# A nanobody loop along the edge of a DUF3024 protein

The surface this nanobody covers is mostly beta sheet. One strand offers backbone hydrogen bonds and acidic side chains, and beside it lies a patch of valines and aromatic rings. It belongs to our target, a bacterial DUF3024 domain-containing protein.

Target: MATKANIKIRDFSDTDVWTVRQTLDERWGKDKTDIQLADVEVRLRSADRELSTCPALFWEYKDSNFVIFKIGRSTYKTQFYYKGRDQYGTEVPSFDNVLDCIVTVLQVHADLERDKAQQSE

Starting nanobody: QVQLQESGGGLVQAGGSLRLSCAASGITFSNVPVAWYRQTPGKQRERIAIIRTSEIIEYVDSVKGRFTISRDDAKNTMYLQMNSLIPEDTAVYYCNLSMDFFNIRVKFWGRGTQVTVSS

Numbering runs sequentially along each chain, with no antibody scheme. All structures and outcomes here are computational predictions, untested by experiment.

Binder residues 105 and 107, in CDR3, pair with the backbone of the target's Glu41 and Asp39, while neighbouring side chains reach over the patch. Each variant is compared with the parent sequence, the best design up to that point. Mutations are always in the binder.

## The strand edge at Glu41

With R105I, the binder likely ranks alongside the parent sequence. Arg105 rests against the target's Glu41 and forms a salt bridge with it. Isoleucine gives up both contacts but keeps the backbone hydrogen bond, which suggests the charge pair adds little.

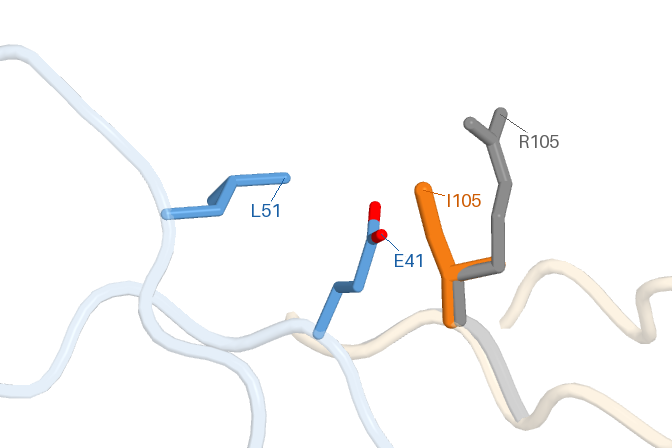
R105I near the target's Glu41 and Leu51, with the old side chain gray, the new one orange and target residues blue. Throughout, dashed lines are the polar contacts of just the one model drawn; the discussion ignores those that don't recur across predictions.

The R105S change also seems to do nothing. Small, polar serine keeps the same backbone bond to Glu41. With three such different side chains performing alike, the main chain probably does the work here.

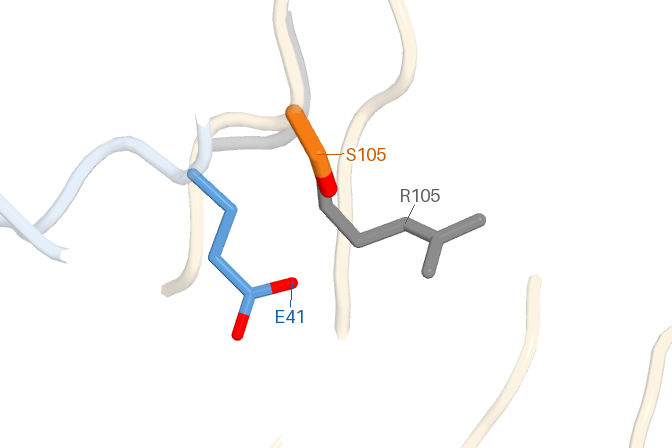
R105S beside the target's Glu41.

## The hydrophobic patch and its borders

Our model suggests that F101I, I104L and V106L together hinder recognition of the target. Phe101 spans the target's Phe58, Asn65, Tyr81 and Gly84, whereas isoleucine reaches only Tyr81. Leu104 trades Val42 for Phe69, Leu106 adds Val67, and the binder's Arg105 loses its salt bridge. Reduced coverage at 101 is one plausible cost.

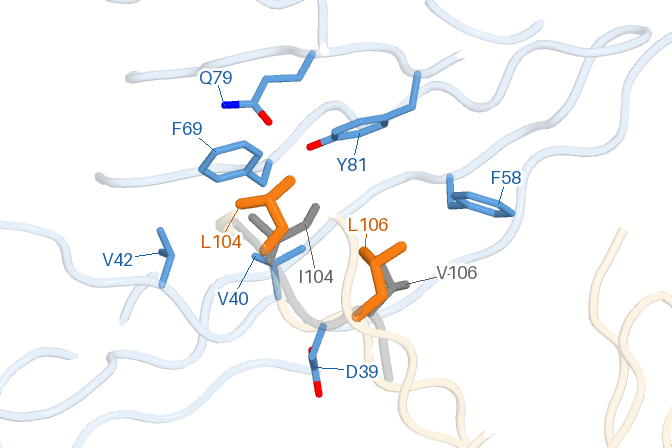
I104L and V106L among the target's Val40, Val42, Phe58, Phe69 and Tyr81.

Next come F101D, I104L and F108V, and modelled binding drops sharply. No reliable bound arrangement emerges. Two rings that lay against the target's Phe58 disappear at once, one replaced by a charge, though their separate costs are unknown.

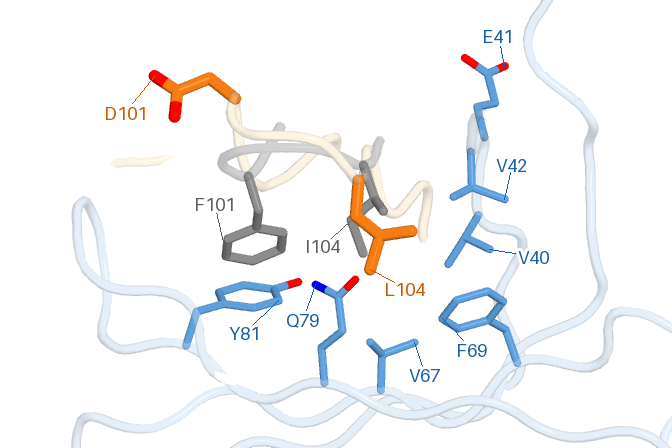
I104L and F101D with the target's Val40, Val42, Val67, Phe69 and Tyr81.

With F101V and I104G in place, the target is predicted to be engaged less well than by the parent sequence. Ile104 sits against the target's Val42, Val67 and Tyr81, while glycine only grazes Glu41 and Val42. The binder shifts, bringing Val101 to the target's Phe69 and Gln79 and its own Val2 and Ile27 onto Phe58. These contacts apparently cannot replace the lost packing.

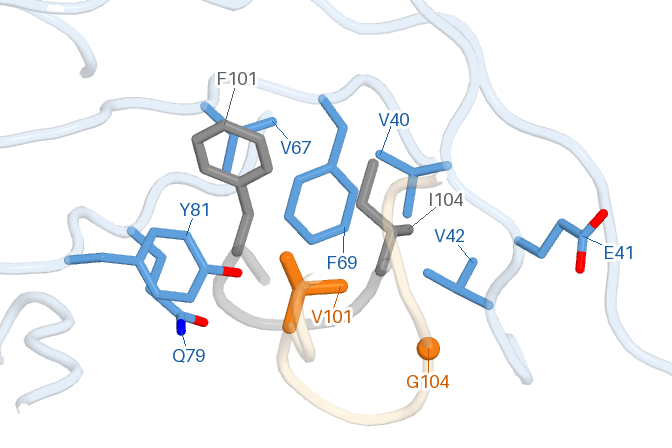
F101V and I104G near the target's Val42, Phe69, Gln79 and Tyr81, with the earlier binder superposed on the variant's pose.

With F101A, K107G and F108N, the binder likely ranks far below the parent sequence. The model cannot place it with confidence. Both rings are gone again, and a flexible glycine may also loosen the strand pairing at the target's Asp39.

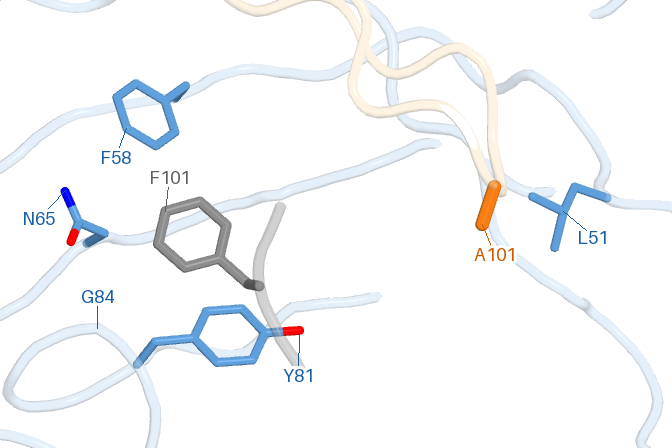
F101A near the target's Phe58, Asn65, Tyr81 and Gly84, overlaid on the parent's pose.

## Around Asp39, Phe58 and Tyr81

The K107L change seems to help. Lys107 forms a salt bridge with the target's Glu41. Leucine gives that up, keeps the backbone bond to Asp39 and lies against both Asp39 and Glu41. Acidic residues have carbon stems too, and covering them may be worth more than an exposed charge pair. K107L joins the parent sequence.

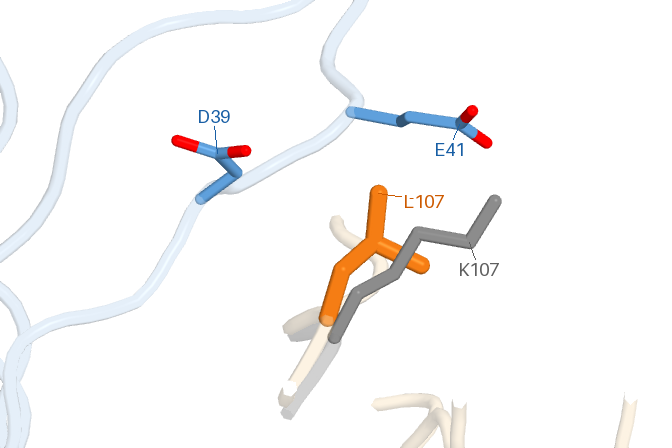
K107L beside the target's Asp39 and Glu41.

Our model suggests that F101V alone hinders recognition. Of the target residues under the phenylalanine ring, valine retains only Tyr81, and the binder's Asn103 loses its hydrogen bond to the target's Gln79. Valine is probably too short for this spot.

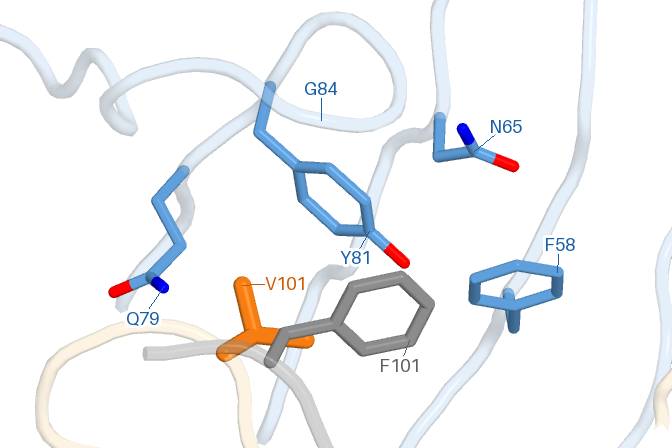
F101V with the target's Phe58, Asn65, Gln79, Tyr81 and Gly84.

The next variant combines F102Y, R105L and L107Y, and predicted binding falls steeply. Tyr102 hardly reaches the target's Gln87, where phenylalanine packed, and Leu105 loses the salt bridge to Glu41. Tyr107 gains a hydrogen bond to Glu41 but stops covering Asp39. Given the earlier tolerance at 105, the tyrosines are the likelier culprits.

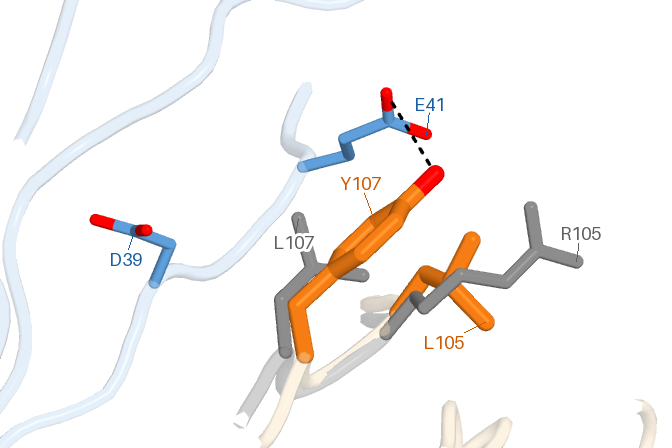
L107Y and R105L beside the target's Asp39 and Glu41.

With F108R in place, modelled engagement is weaker than the parent's. Phe108 lies across the target's Gln36, Ala38 and Phe58. Arginine keeps Phe58, hydrogen-bonds to Gln36 and forms a salt bridge with Glu60, but leaves Ala38. The new polar bonds seem a poor exchange for a flat, nonpolar ring.

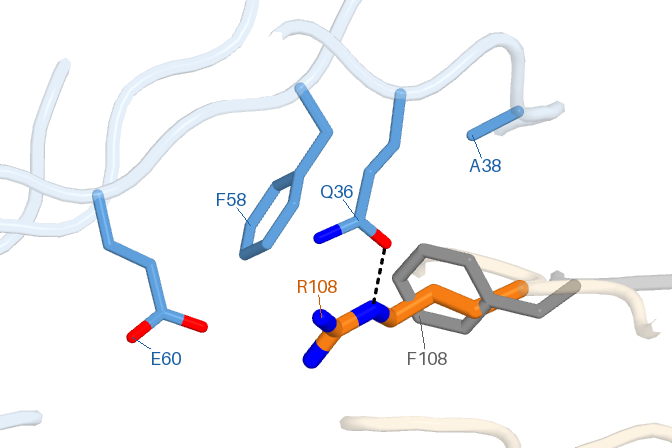
F108R among the target's Gln36, Ala38, Phe58 and Glu60.

With L107V, the binder likely ranks below the parent sequence. Valine preserves the backbone bond and the contact with the target's Glu41, but its shorter side chain no longer covers Asp39. The binder's Phe102 also leaves the target's Gln87. Reach appears to matter at 107, along with hydrophobicity.

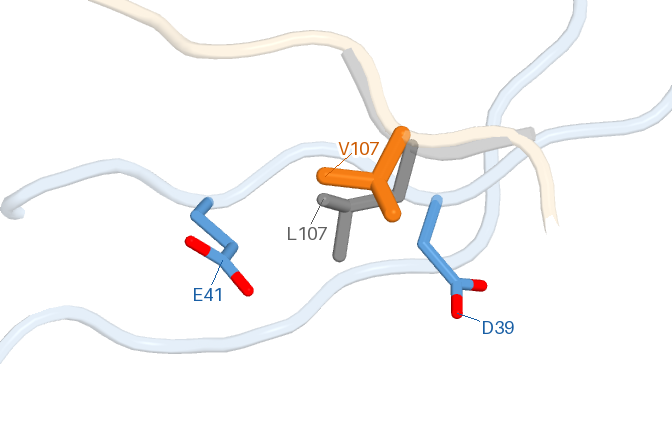
L107V beside the target's Asp39 and Glu41.

## The tip of CDR3 and its flanks

The paired F102P and I104L changes seem to help. Phe102 touched the target's Gln87; proline instead settles against Tyr81 and Arg85, with a backbone hydrogen bond to Tyr81. Leu104 keeps Val40 and Tyr81 and exchanges Val42 for Val67 and Phe69, while the binder's Asn103 loses its bond to Gln79. A stiffer turn and broader packing could both contribute, and both mutations carry forward.

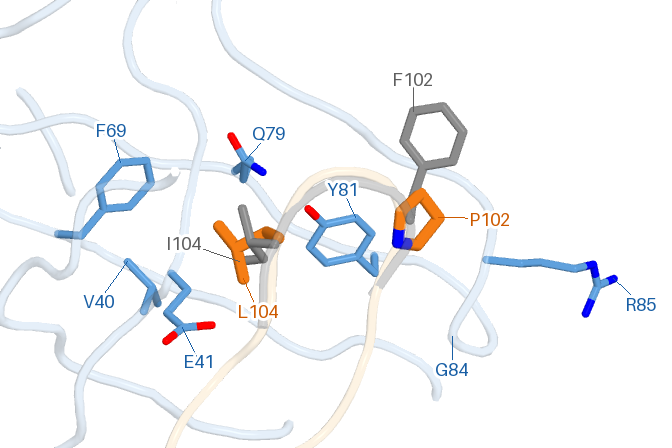
I104L and F102P with the target's Val40, Phe69, Tyr81 and Arg85.

Our model suggests that D100P, F101L and R105S together enhance recognition. Position 100 has no lasting target contact before or after, Leu101 keeps only Tyr81, and Ser105 drops the Glu41 salt bridge. The binder's Asn103 now hydrogen-bonds to the target's Gln79 and Tyr81, although Pro102 loses its backbone bond and Leu104 leaves Val67. The contacts do not clearly explain the gain; a second proline may help preshape the loop. All three enter the parent sequence.

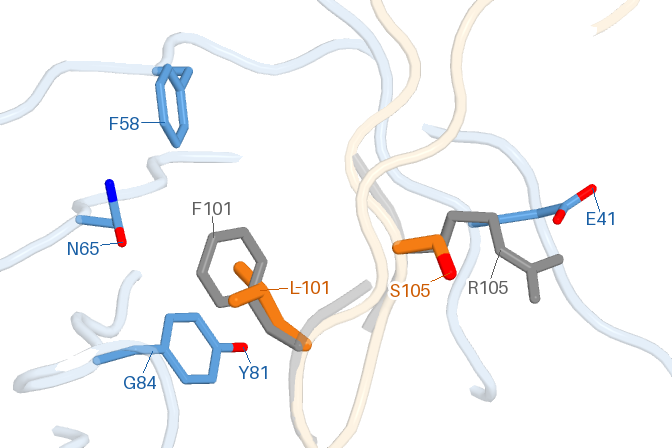
F101L and R105S with the target's Glu41, Phe58, Asn65 and Tyr81.

On trying N103G, binding holds steady, per the model. Glycine surrenders the hydrogen bonds to the target's Gln79 and Tyr81 and the contact with Gln87. The binder's Pro102 regains its backbone bond to Tyr81, which may compensate. The parent keeps asparagine.

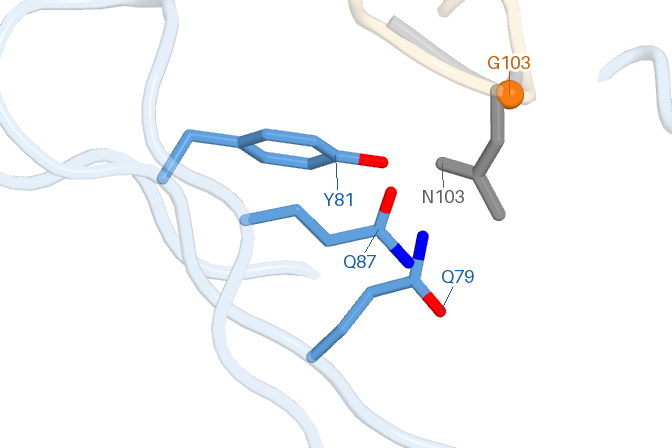
N103G near the target's Gln79, Tyr81 and Gln87.

With T28A and M99Y in place, the target is predicted to be engaged as well as before. Position 28, in CDR1, makes no persistent contact in either form. Met99 rests on the target's Phe58, whereas tyrosine just brushes Asn65, so the methionine contact looks dispensable. Neither mutation is kept.

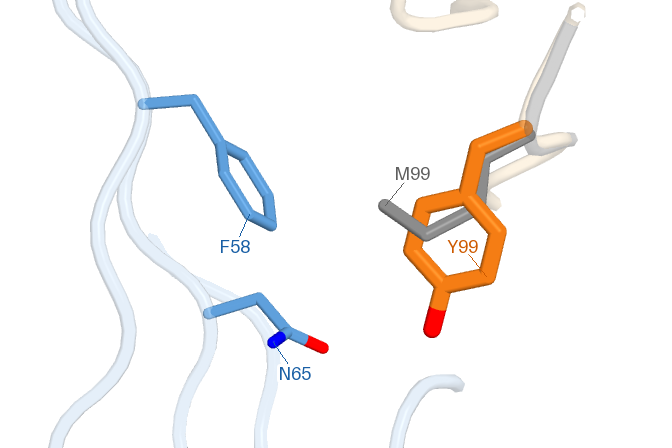
M99Y near the target's Phe58 and Asn65.

With P102A, L104F and F108D, the binder likely ranks far below the parent sequence. No dependable complex is predicted. Alanine relaxes the turn, phenylalanine may crowd leucine's site, and aspartate brings a charge to the target's Ala38 and Phe58. Any of these could be responsible.

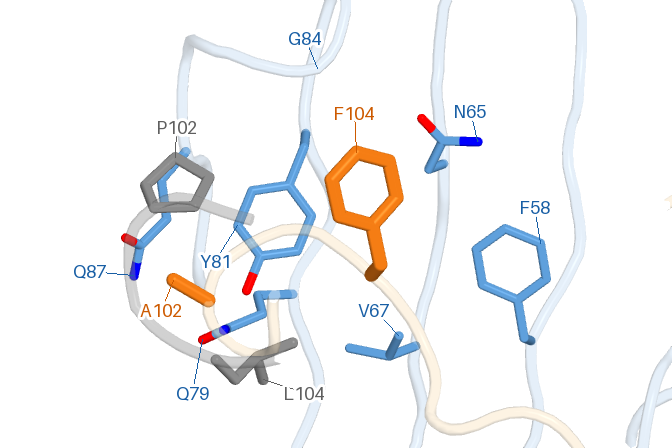
L104F and P102A near the target's Val67, Gln79, Tyr81 and Gln87, overlaid on the parent's pose.

The L101T change seems to hurt. Threonine still touches the target's Tyr81 and adds a hydrogen bond to Gln79. However, the binder's Pro102 moves from Tyr81 and Arg85 to Gln87, and Asn103 loses its bond to Tyr81. As with valine, a short, branched side chain may seat the loop less well.

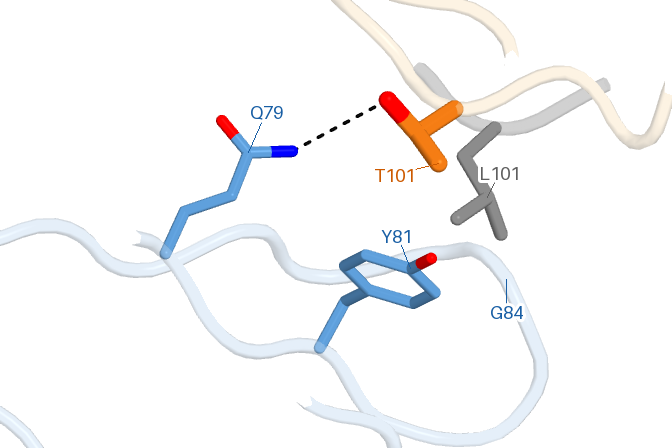
L101T with the target's Gln79, Tyr81 and Gly84.

Our model suggests that N103D, L107I and F108Y together greatly hinder recognition. Asp103 adds a hydrogen bond to the target's Gln87, and Ile107 touches Glu41 as well as Asp39. But Tyr108 misses Phe58, and the binder's Leu104 leaves Tyr81. Lost aromatic packing or the added charge could outweigh the new contacts.

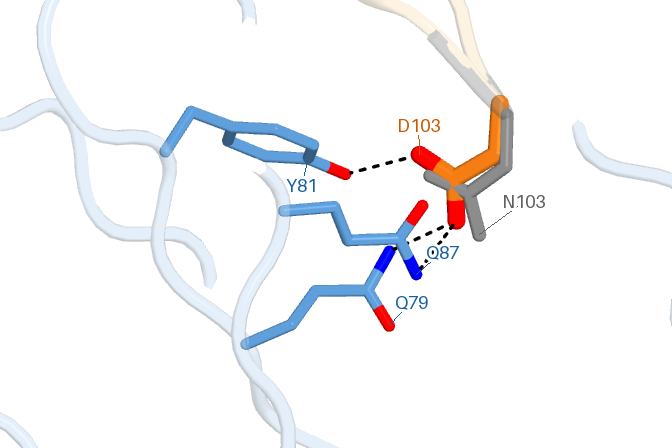
N103D with the target's Gln79, Tyr81 and Gln87.

With L104E, binding drops sharply, per the model. Leu104 nestles among the target's Val40, Val42, Phe69 and Tyr81. Glutamate loses Phe69 and hydrogen-bonds to Gln79 and Tyr81, while the binder's Asn103 loses its bonds to those same residues. Burying a carboxylate in this oily site probably costs more than its hydrogen bonds repay.

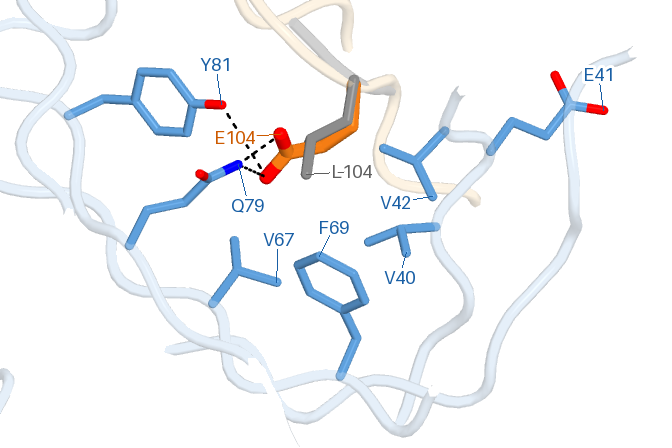
L104E among the target's Val40, Val42, Phe69, Gln79 and Tyr81.

## What this surface wants

The best design carries D100P, F101L, F102P, I104L, R105S and K107L. It is predicted to bind far better than the starting nanobody, with a confidently modelled interface.

Final nanobody: QVQLQESGGGLVQAGGSLRLSCAASGITFSNVPVAWYRQTPGKQRERIAIIRTSEIIEYVDSVKGRFTISRDDAKNTMYLQMNSLIPEDTAVYYCNLSMPLPNLSVLFWGRGTQVTVSS

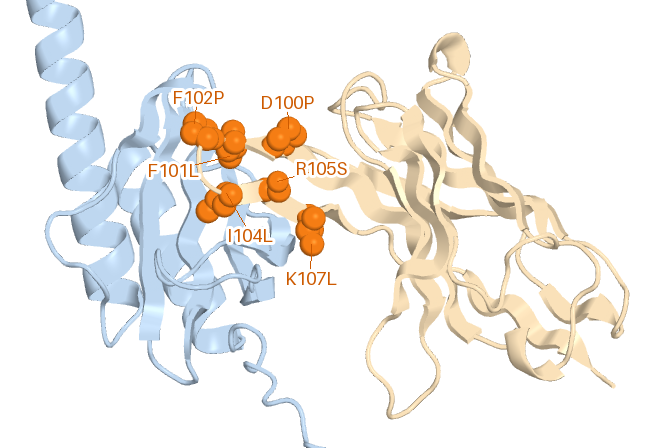
The final complex, with the target pale blue, the binder pale orange and the side chains that differ from the start as orange spheres.

The predictions favor a CDR3 that pairs its backbone with the target's Asp39 and Glu41 and lays nonpolar side chains across the sheet. Binder position 104 suits leucine or isoleucine in the patch around Val40 and Tyr81. Position 108 suits phenylalanine over Ala38 and Phe58, and 107 suits leucine over Asp39. At the tip, they favor a large hydrophobic residue at 101 against Tyr81, with leucine flanked by prolines in the best design, although those mutations only succeed in groups here.

Positions 99, 103 and 105 look more forgiving, and salt bridges to the target's Glu41 appear unnecessary. The predictions argue against charge at 104 or 108, valine at 101 or 107, threonine at 101, and trading nonpolar packing for extra hydrogen bonds.